# Reading an antibody interface with a bacterial four helix bundle protein

The target, a bacterial four helix bundle protein: MKTQHPDLAAGGWGRFSLAEQLGNVGSEVSRALHWKNRDPRLFERAMIRALELLDLSIQDPRWRRRLKELARARELLCDAWLGGKEYRTELEDINRYFFNFALAARK

The starting antibody Fv: VH: EVQLVQSGAEVKKPGASVKVSCKASGYTFTDSFIHWVRQAPGQGLEWIGGIYPFYSATVYRRKFQGRVTMTADTSTSTVYMELSSLRSEDTAVYYCARLSMENDNDVWGQGTLVTVSS VL: DVQVTQSPSSLSASVGDRVTITCRSSQSLQISDGSNPLSWYLHKPGKAPQLLIYEASKLASGVPDRFSGSGSGTDFTLTISSLQPEDFATYYCMQTFSRPWTFGQGTKVEIK

Predicted complex (target, then binder):
Amino acid sequence: MKTQHPDLAAGGWGRFSLAEQLGNVGSEVSRALHWKNRDPRLFERAMIRALELLDLSIQDPRWRRRLKELARARELLCDAWLGGKEYRTELEDINRYFFNFALAARK
Amino acid sequence: EVQLVQSGAEVKKPGASVKVSCKASGYTFTDSFIHWVRQAPGQGLEWIGGIYPFYSATVYRRKFQGRVTMTADTSTSTVYMELSSLRSEDTAVYYCARLSMENDNDVWGQGTLVTVSS
Amino acid sequence: DVQVTQSPSSLSASVGDRVTITCRSSQSLQISDGSNPLSWYLHKPGKAPQLLIYEASKLASGVPDRFSGSGSGTDFTLTISSLQPEDFATYYCMQTFSRPWTFGQGTKVEIK
Repeated sequence: MKTQHPDLAAGGWGRFSLAEQLGNVGSEVSRALHWKNRDPRLFERAMIRALELLDLSIQDPRWRRRLKELARARELLCDAWLGGKEYRTELEDINRYFFNFALAARK
Repeated sequence: EVQLVQSGAEVKKPGASVKVSCKASGYTFTDSFIHWVRQAPGQGLEWIGGIYPFYSATVYRRKFQGRVTMTADTSTSTVYMELSSLRSEDTAVYYCARLSMENDNDVWGQGTLVTVSS
Repeated sequence: DVQVTQSPSSLSASVGDRVTITCRSSQSLQISDGSNPLSWYLHKPGKAPQLLIYEASKLASGVPDRFSGSGSGTDFTLTISSLQPEDFATYYCMQTFSRPWTFGQGTKVEIK
């Protein structure tokens, strides 16, 4: 299997702060917003890329105290991708959620 | 070779549930949606929903929401579709399939006949 | 939801005939690169559906070149240039533009 972020998966991700990591996730969510209802292939690629990056952050041992928060974000992304009823979260709200994480972690 | 192999035919009474399995081989199971499609006797093909196994992420057609559950077992490369509160109109052949929006890499299971009768 | 509607619902034809089946979408399926996520399937009783055409006009691997697809936006056509005995089946279009994915009602091609 080949990831959409091979250089980052090969260890470069660990050099980023949490703010930088979540900024990259948020960039993919913003791309997904752009393609939503315009191109389902590009929308799906962006959502999968966002989830791949978020999983790299979940696997980063530096953030083990934040695993609940990151796992919740993962659930919200999956719901936004596929429209799951239980989590009724719009993509714009999730993008704002990542932005708030990035702001909180910049310090 | 890429294959999807489904469990055997089922006969159920109204109100029961059925769980159909779909075992994948020959590709990276976690990287593709598995979709479920059915055909009732004398009717056309109907998309039920799908699951992306790596995330256990599911999407269901609205008419099945609340009665259908799709799950994946990555250790056995198997997807399950469970349909509850069965009615006679749920009698159909149920297919699992790996379907694509942009290429010809479709793979279909052989189908599972589910018969609902009193 | 995006609906797709086929015409005709059934037809009778002889081996060697040219067969044309149409599929009309309730909204444009054209996406950002100009492609149209519409597929054509062949289905015979007791067998799994077989992909014939993807992205409206692209022939799937292993499918004979007597099958062709055309159209864009809302109007799509499957053509069988010279019908063979193995082509008597029901044909479906399916859109993958948006979920829920939807099939046309089917077109049964019967031997005359």

Antibody residues carry H: or L: for the heavy or light chain, and target residues have no prefix. Numbering is sequential along each chain and follows no antibody scheme.

The site had two chemically different parts. Heavy-chain CDR-H1 and CDR-H2 lay against a largely hydrophobic helical patch formed by I48, L51, C78, W81 and L82. CDR-H3 and the light chain met a more polar stretch comprising D39, P40, R41, E44 and R45.

Every structure and outcome here reflects a computational prediction, not a laboratory measurement. Each variant was built on and compared with the reference, meaning the best design up to that point.

## The helical patch and the D39 to R41 stretch

The first variant was H:Y52->H + L:T96->R. The CDR-H2 tyrosine had rested against I48 and W81, while the CDR-L3 threonine had only grazed P40. In the model, the pair appeared to leave the antibody no better or worse at binding, so the starting design remained the reference.

The histidine made no steady contact, and the arginine still only grazed P40. Elsewhere, H:Y55 traded R74 for I48, H:F33 lost L82, and L:E55 lost its salt bridge to R41. Contacts could evidently rearrange without changing the overall result.

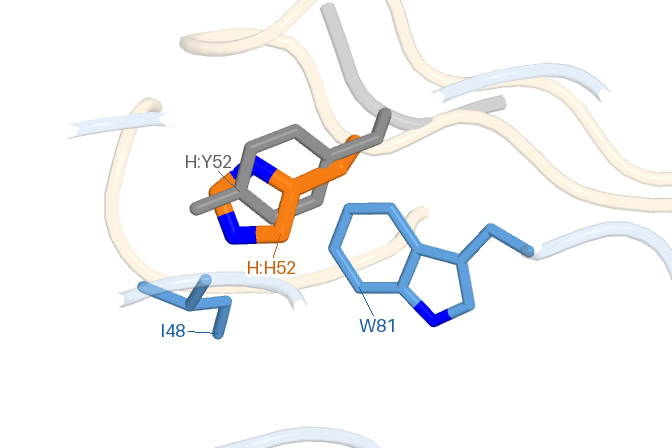
H:Y52->H beside I48 and W81, with the old side chain in gray, the new one in orange and target residues in blue. Only one of the repeated predictions is pictured each time, with dashes for its possible hydrogen bonds; the text follows the consensus of the predictions, so the two can differ.

L:I31->T changed a CDR-L1 isoleucine that had lain across D39, P40 and R41. The mutation likely disfavored complex formation and was not kept. Threonine only brushed the stretch from R38 to R41, and H:M101 lost its contact with P40. Threonine is branched like isoleucine but smaller and more polar, so it probably covered this surface less well.

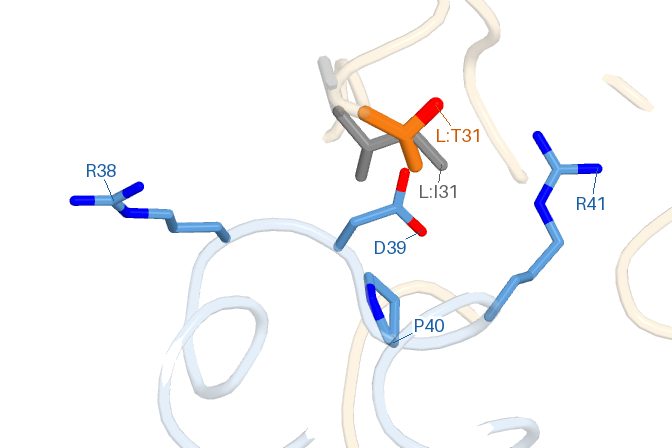
L:I31->T with R38, D39, P40 and R41.

In H:Y55->W + L:E55->D, the original CDR-H2 tyrosine had touched L51, R74 and C78, and the CDR-L2 glutamate had formed a salt bridge with R41. The pair was predicted to make the antibody a more potent binder, and it became the reference.

The tryptophan lay against L51, E52, C78 and W81 and hydrogen-bonded to the target's D55. The shorter L:D55 kept the bridge to R41, and L:S32 gained a backbone hydrogen bond to D39. An indole offers both a broad nonpolar face and a hydrogen-bond donor, which plausibly suited a hydrophobic patch with an acidic rim, although neither mutation was tested alone.

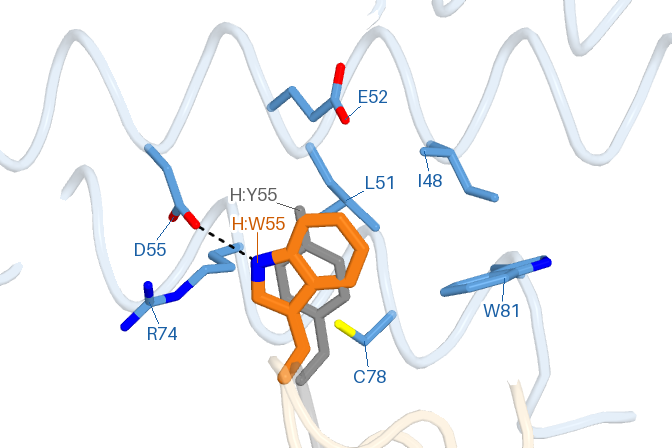
H:Y55->W among target residues I48, L51, E52, D55, R74, C78 and W81.

## Around W81 and L82

H:Y52->N returned to the tyrosine that now leaned on W81. The antibody bearing it was expected to stick far less well than the reference, and it was set aside. No reliable bound arrangement emerged, so new contacts could not be read. Since histidine had been tolerated here without steady contact, an aromatic ring may have mattered for supporting the loop or its neighbors.

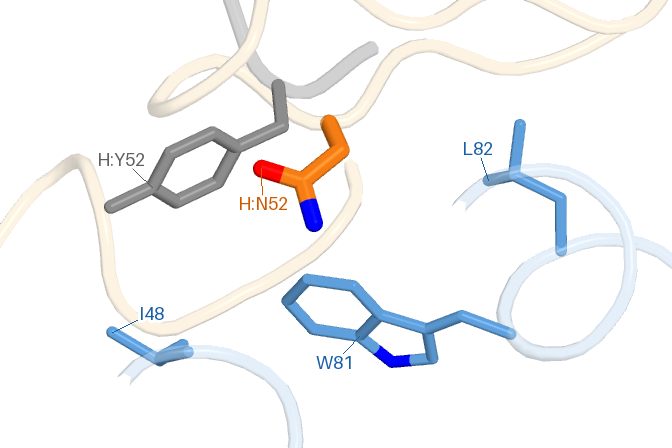
H:Y52->N near I48, W81 and L82.

H:F33->W + L:S32->P involved both parts of the site. The CDR-H1 phenylalanine had covered W81 and L82, and the CDR-L1 serine had touched W35 and hydrogen-bonded to D39. As modelled, the pair left the antibody much worse at binding, and the reference stood. The complex could not be placed with confidence. Proline lacks both a hydroxyl and a backbone NH, and tryptophan may have crowded its neighbors, so either could have been responsible.

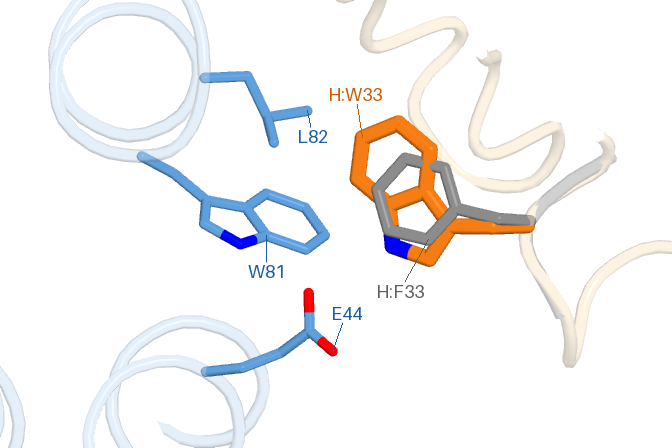
H:F33->W laid onto the reference pose, with E44, W81 and L82.

Next came H:T30->V + H:A57->Y. The CDR-H1 threonine had made glancing contact with M1, whereas the CDR-H2 alanine had sat against C78 and W81. Together the mutations likely disfavored complex formation strongly, and both were dropped. The model settled on no dependable binding mode. A tyrosine may not have fitted where a methyl group had been, though the valine's share was unknown.

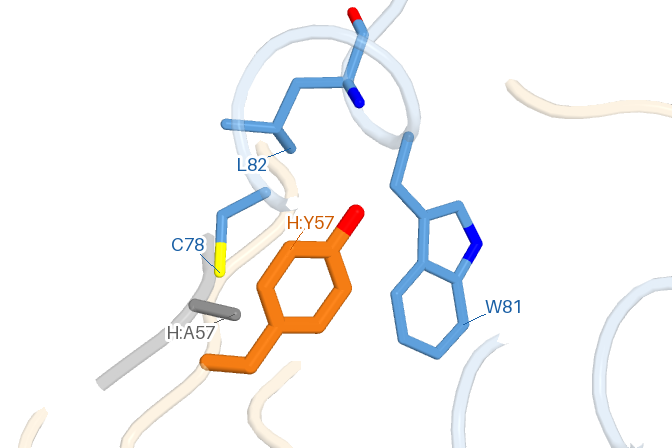
H:A57->Y next to C78, W81 and L82.

## The loops facing P40

H:T58->S + L:F97->R replaced a CDR-H2 threonine at the fringe of L82 and a CDR-L3 phenylalanine resting on P40. The predicted binding was neither more nor less potent, and the reference was unchanged.

The serine stayed at the fringe, while the arginine kept the P40 contact and hydrogen-bonded to the backbone of N37 and R38. H:W55 gained R74, and H:A57 lost W81. Exposed hydrogen bonds compete with water, which may explain why the additions brought no net benefit.

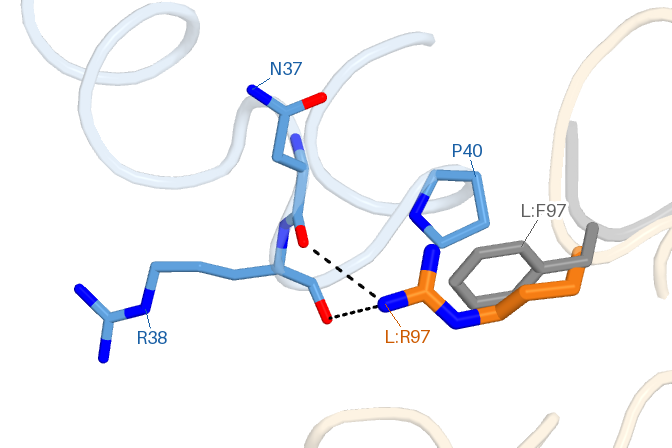
L:F97->R with N37, R38 and P40.

H:F33->N + H:M101->W altered the phenylalanine on W81 and L82, along with a CDR-H3 methionine that had touched P40 and R41 and made a backbone hydrogen bond to R41. This antibody was computed to hold the target far more weakly than the reference and was discarded. Its position on the target was uncertain. Asparagine may have given up hydrophobic coverage, or the rigid indole may not have fitted where flexible methionine had.

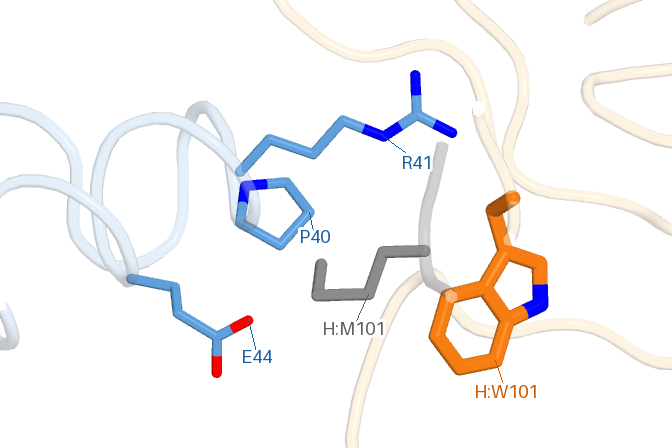
H:M101->W overlaid on the reference pose, beside P40, R41 and E44.

L:S32->N + L:F97->N exchanged the serine bonded to D39 and the phenylalanine on P40. In the model, binding appeared much worse, and neither mutation was retained. There was no trustworthy complex to inspect. Phenylalanine and arginine could both reach P40 from L:97, whereas asparagine may have been too short. At L:32, it may have disturbed the hydrogen bonds to D39.

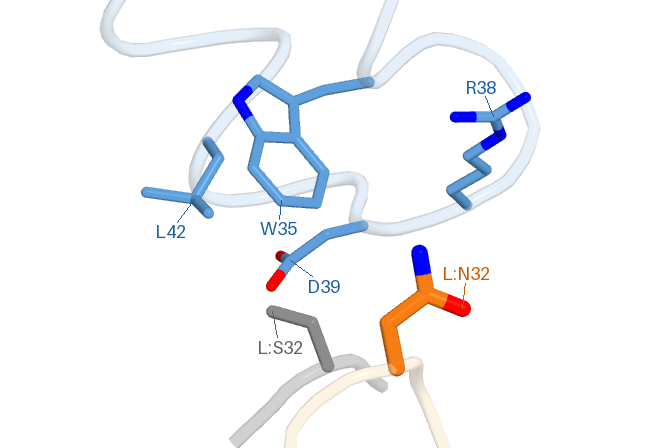
L:S32->N among W35, R38, D39 and L42.

H:W55->Y + H:M101->D changed the tryptophan spanning the helical patch and the methionine against P40 and R41. The pair likely hindered complex formation severely, so the reference stayed. No convincing pose was found. Tyrosine had been compatible with a complex in the starting design, which cast suspicion on the aspartate without isolating it. A charge complementary to R41 may have been a poor substitute for nonpolar contact.

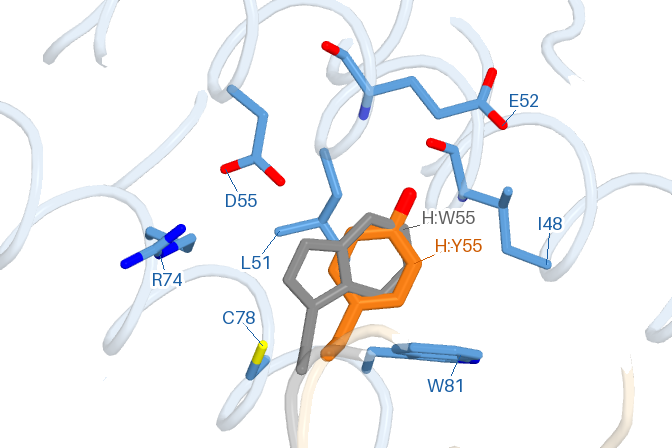
H:W55->Y laid onto the reference pose, with target residues including L51, E52, D55, C78 and W81.

H:S32->H + L:P37->L concerned two peripheral residues. The CDR-H1 serine had made no steady contact, and the CDR-L1 proline had only skimmed R41. The mutations rendered the antibody more potent in predicted binding, and this variant became the reference.

The histidine lightly touched M1, and the leucine skimmed P40 and R41. These faint contacts did not explain the gain. A change in loop shape or flexibility was possible, but neither mutation could be credited separately.

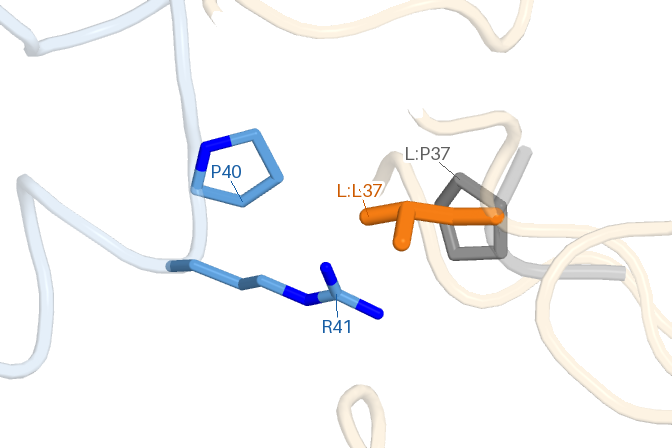
L:P37->L beside P40 and R41.

L:I31->Y revisited the isoleucine lying across D39, P40 and R41. The antibody bearing tyrosine was predicted to stick far worse than the reference and was not carried forward. The model could not dock it reliably. Taken with the threonine result, this suggested a closely fitted spot that suited a medium-sized nonpolar side chain.

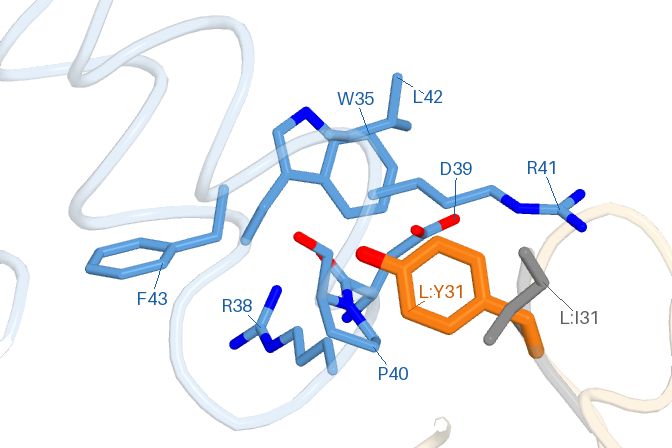
L:I31->Y overlaid on the reference pose, with W35 and the stretch from R38 to F43.

## The charged rim and its neighbors

In H:V59->D + L:R99->Y, the original CDR-H2 valine had contacted L82 and the CDR-L3 arginine had formed a salt bridge with E44. The modelled antibody appeared far worse at binding, and the reference was kept. No clear bound structure resulted. Putting a charge beside a leucine and removing the partner of E44 were both plausible costs.

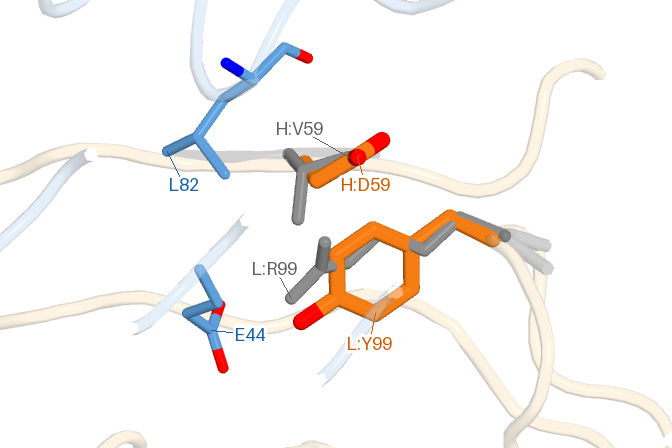
H:V59->D + L:R99->Y laid onto the reference pose, with E44 and L82.

H:F54->R replaced a CDR-H2 phenylalanine that had scarcely reached the target's D55. The mutation likely favored complex formation, and it joined the reference. Arginine also made only marginal contact with D55, with no salt bridge, so direct contacts did not account for the result. Longer-range attraction to the acidic rim, or better solvation of this position, might have contributed.

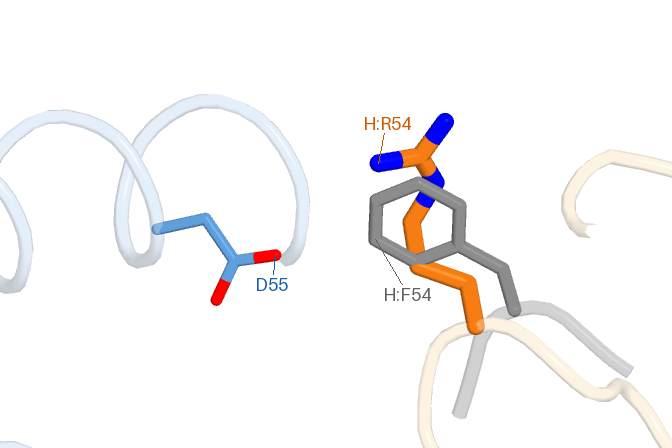
H:F54->R near the target's D55.

H:E102->W + L:D33->K changed two acidic residues. The CDR-H3 glutamate had lain against R41 and formed a salt bridge with R45, while the CDR-L1 aspartate by then only brushed D39 and R41. The pair was predicted to make binding much less potent and was rejected. The antibody's placement was unresolved. Removing two negative charges and adding a positive one near the target's arginines probably spoiled the electrostatic match, and the indole's bulk may have added to the cost.

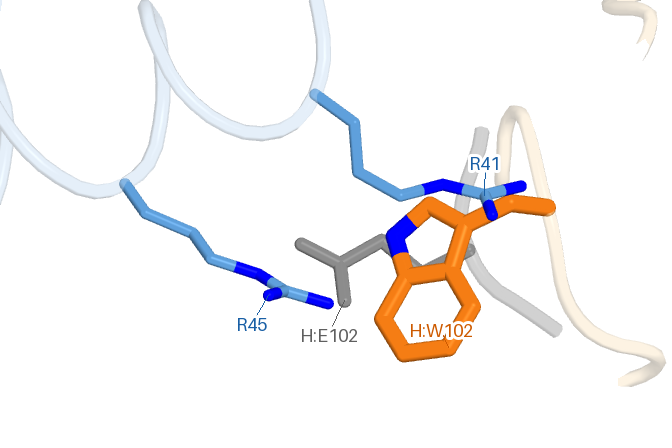
H:E102->W overlaid on the reference pose, beside R41 and R45.

H:F33->E + L:I31->L substituted the phenylalanine on W81 and L82 and the isoleucine on D39, P40 and R41. This antibody was expected to stick much less well than the reference, which remained in place. No credible complex was obtained. Glutamate would be costly to bury against hydrophobic residues, and leucine's different branching may also have mattered at a position sensitive to other replacements.

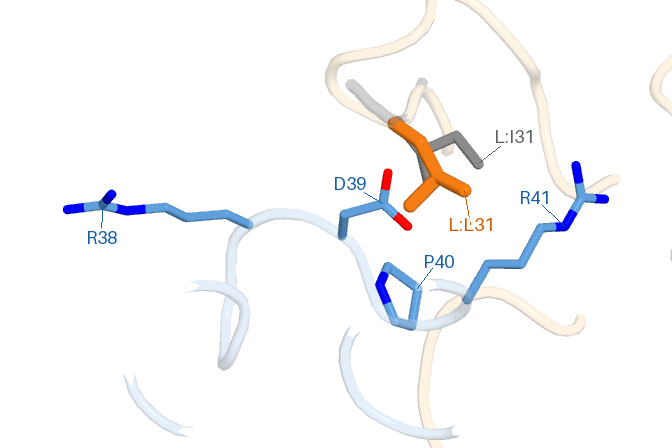
L:I31->L laid onto the reference pose, with R38, D39, P40 and R41.

L:R99->K exchanged the arginine paired with E44 for another basic residue. In the model, it appeared to leave binding no better or worse, and the reference kept its arginine. Lysine preserved the salt bridge and also touched L82, suggesting that positive charge mattered more here than the group carrying it.

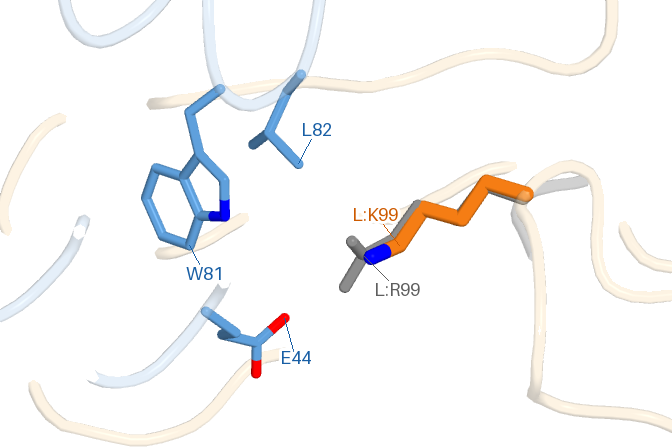
L:R99->K with E44, W81 and L82.

## The interface as a whole

The best design overall: VH: EVQLVQSGAEVKKPGASVKVSCKASGYTFTDHFIHWVRQAPGQGLEWIGGIYPRWSATVYRRKFQGRVTMTADTSTSTVYMELSSLRSEDTAVYYCARLSMENDNDVWGQGTLVTVSS VL: DVQVTQSPSSLSASVGDRVTITCRSSQSLQISDGSNLLSWYLHKPGKAPQLLIYDASKLASGVPDRFSGSGSGTDFTLTISSLQPEDFATYYCMQTFSRPWTFGQGTKVEIK

It carried H:S32->H + H:F54->R + H:Y55->W + L:P37->L + L:E55->D. Its predicted binding was far better than that of the starting design, and its interface was modelled with confidence.

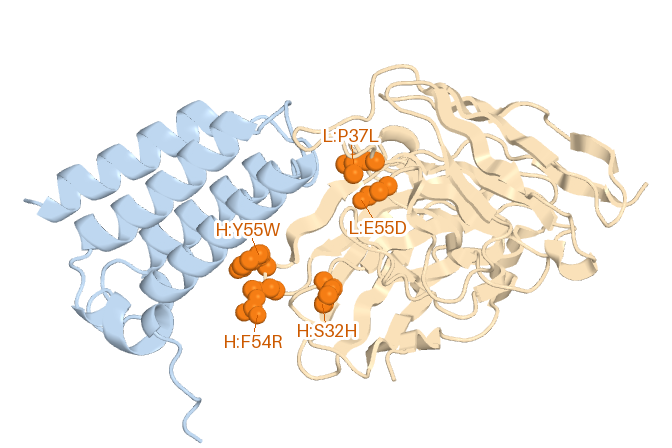
The final complex, with the target in pale blue, the antibody in pale orange and side chains that differ from the start as orange spheres.

On the helical patch, the predictions favored aromatic and small nonpolar side chains: phenylalanine at H:33, a ring at H:52, alanine at H:57 and valine at H:59. Tryptophan at H:55, introduced together with aspartate at L:55, spanned the patch and hydrogen-bonded to the target's D55. At the periphery, arginine at H:54 and the pairing of H:H32 with L:L37 were favored for reasons the contacts left open.

On the polar stretch, the favored designs covered P40 and R41 with L:I31 and H:M101, added a long or aromatic side chain at L:97, and offered D39 the small hydrogen-bonding L:S32. They also matched the charges, with acids at L:55 and H:102 for R41 and R45, and either arginine or lysine at L:99 for E44.

The clearest things to avoid were threonine or tyrosine at L:31 and asparagine at H:52, each tested alone. Paired mutations gave less specific warnings against extra bulk at H:33, H:57 or H:101, polar or charged groups at nonpolar contacts, replacement of L:S32, and loss of the salt bridges.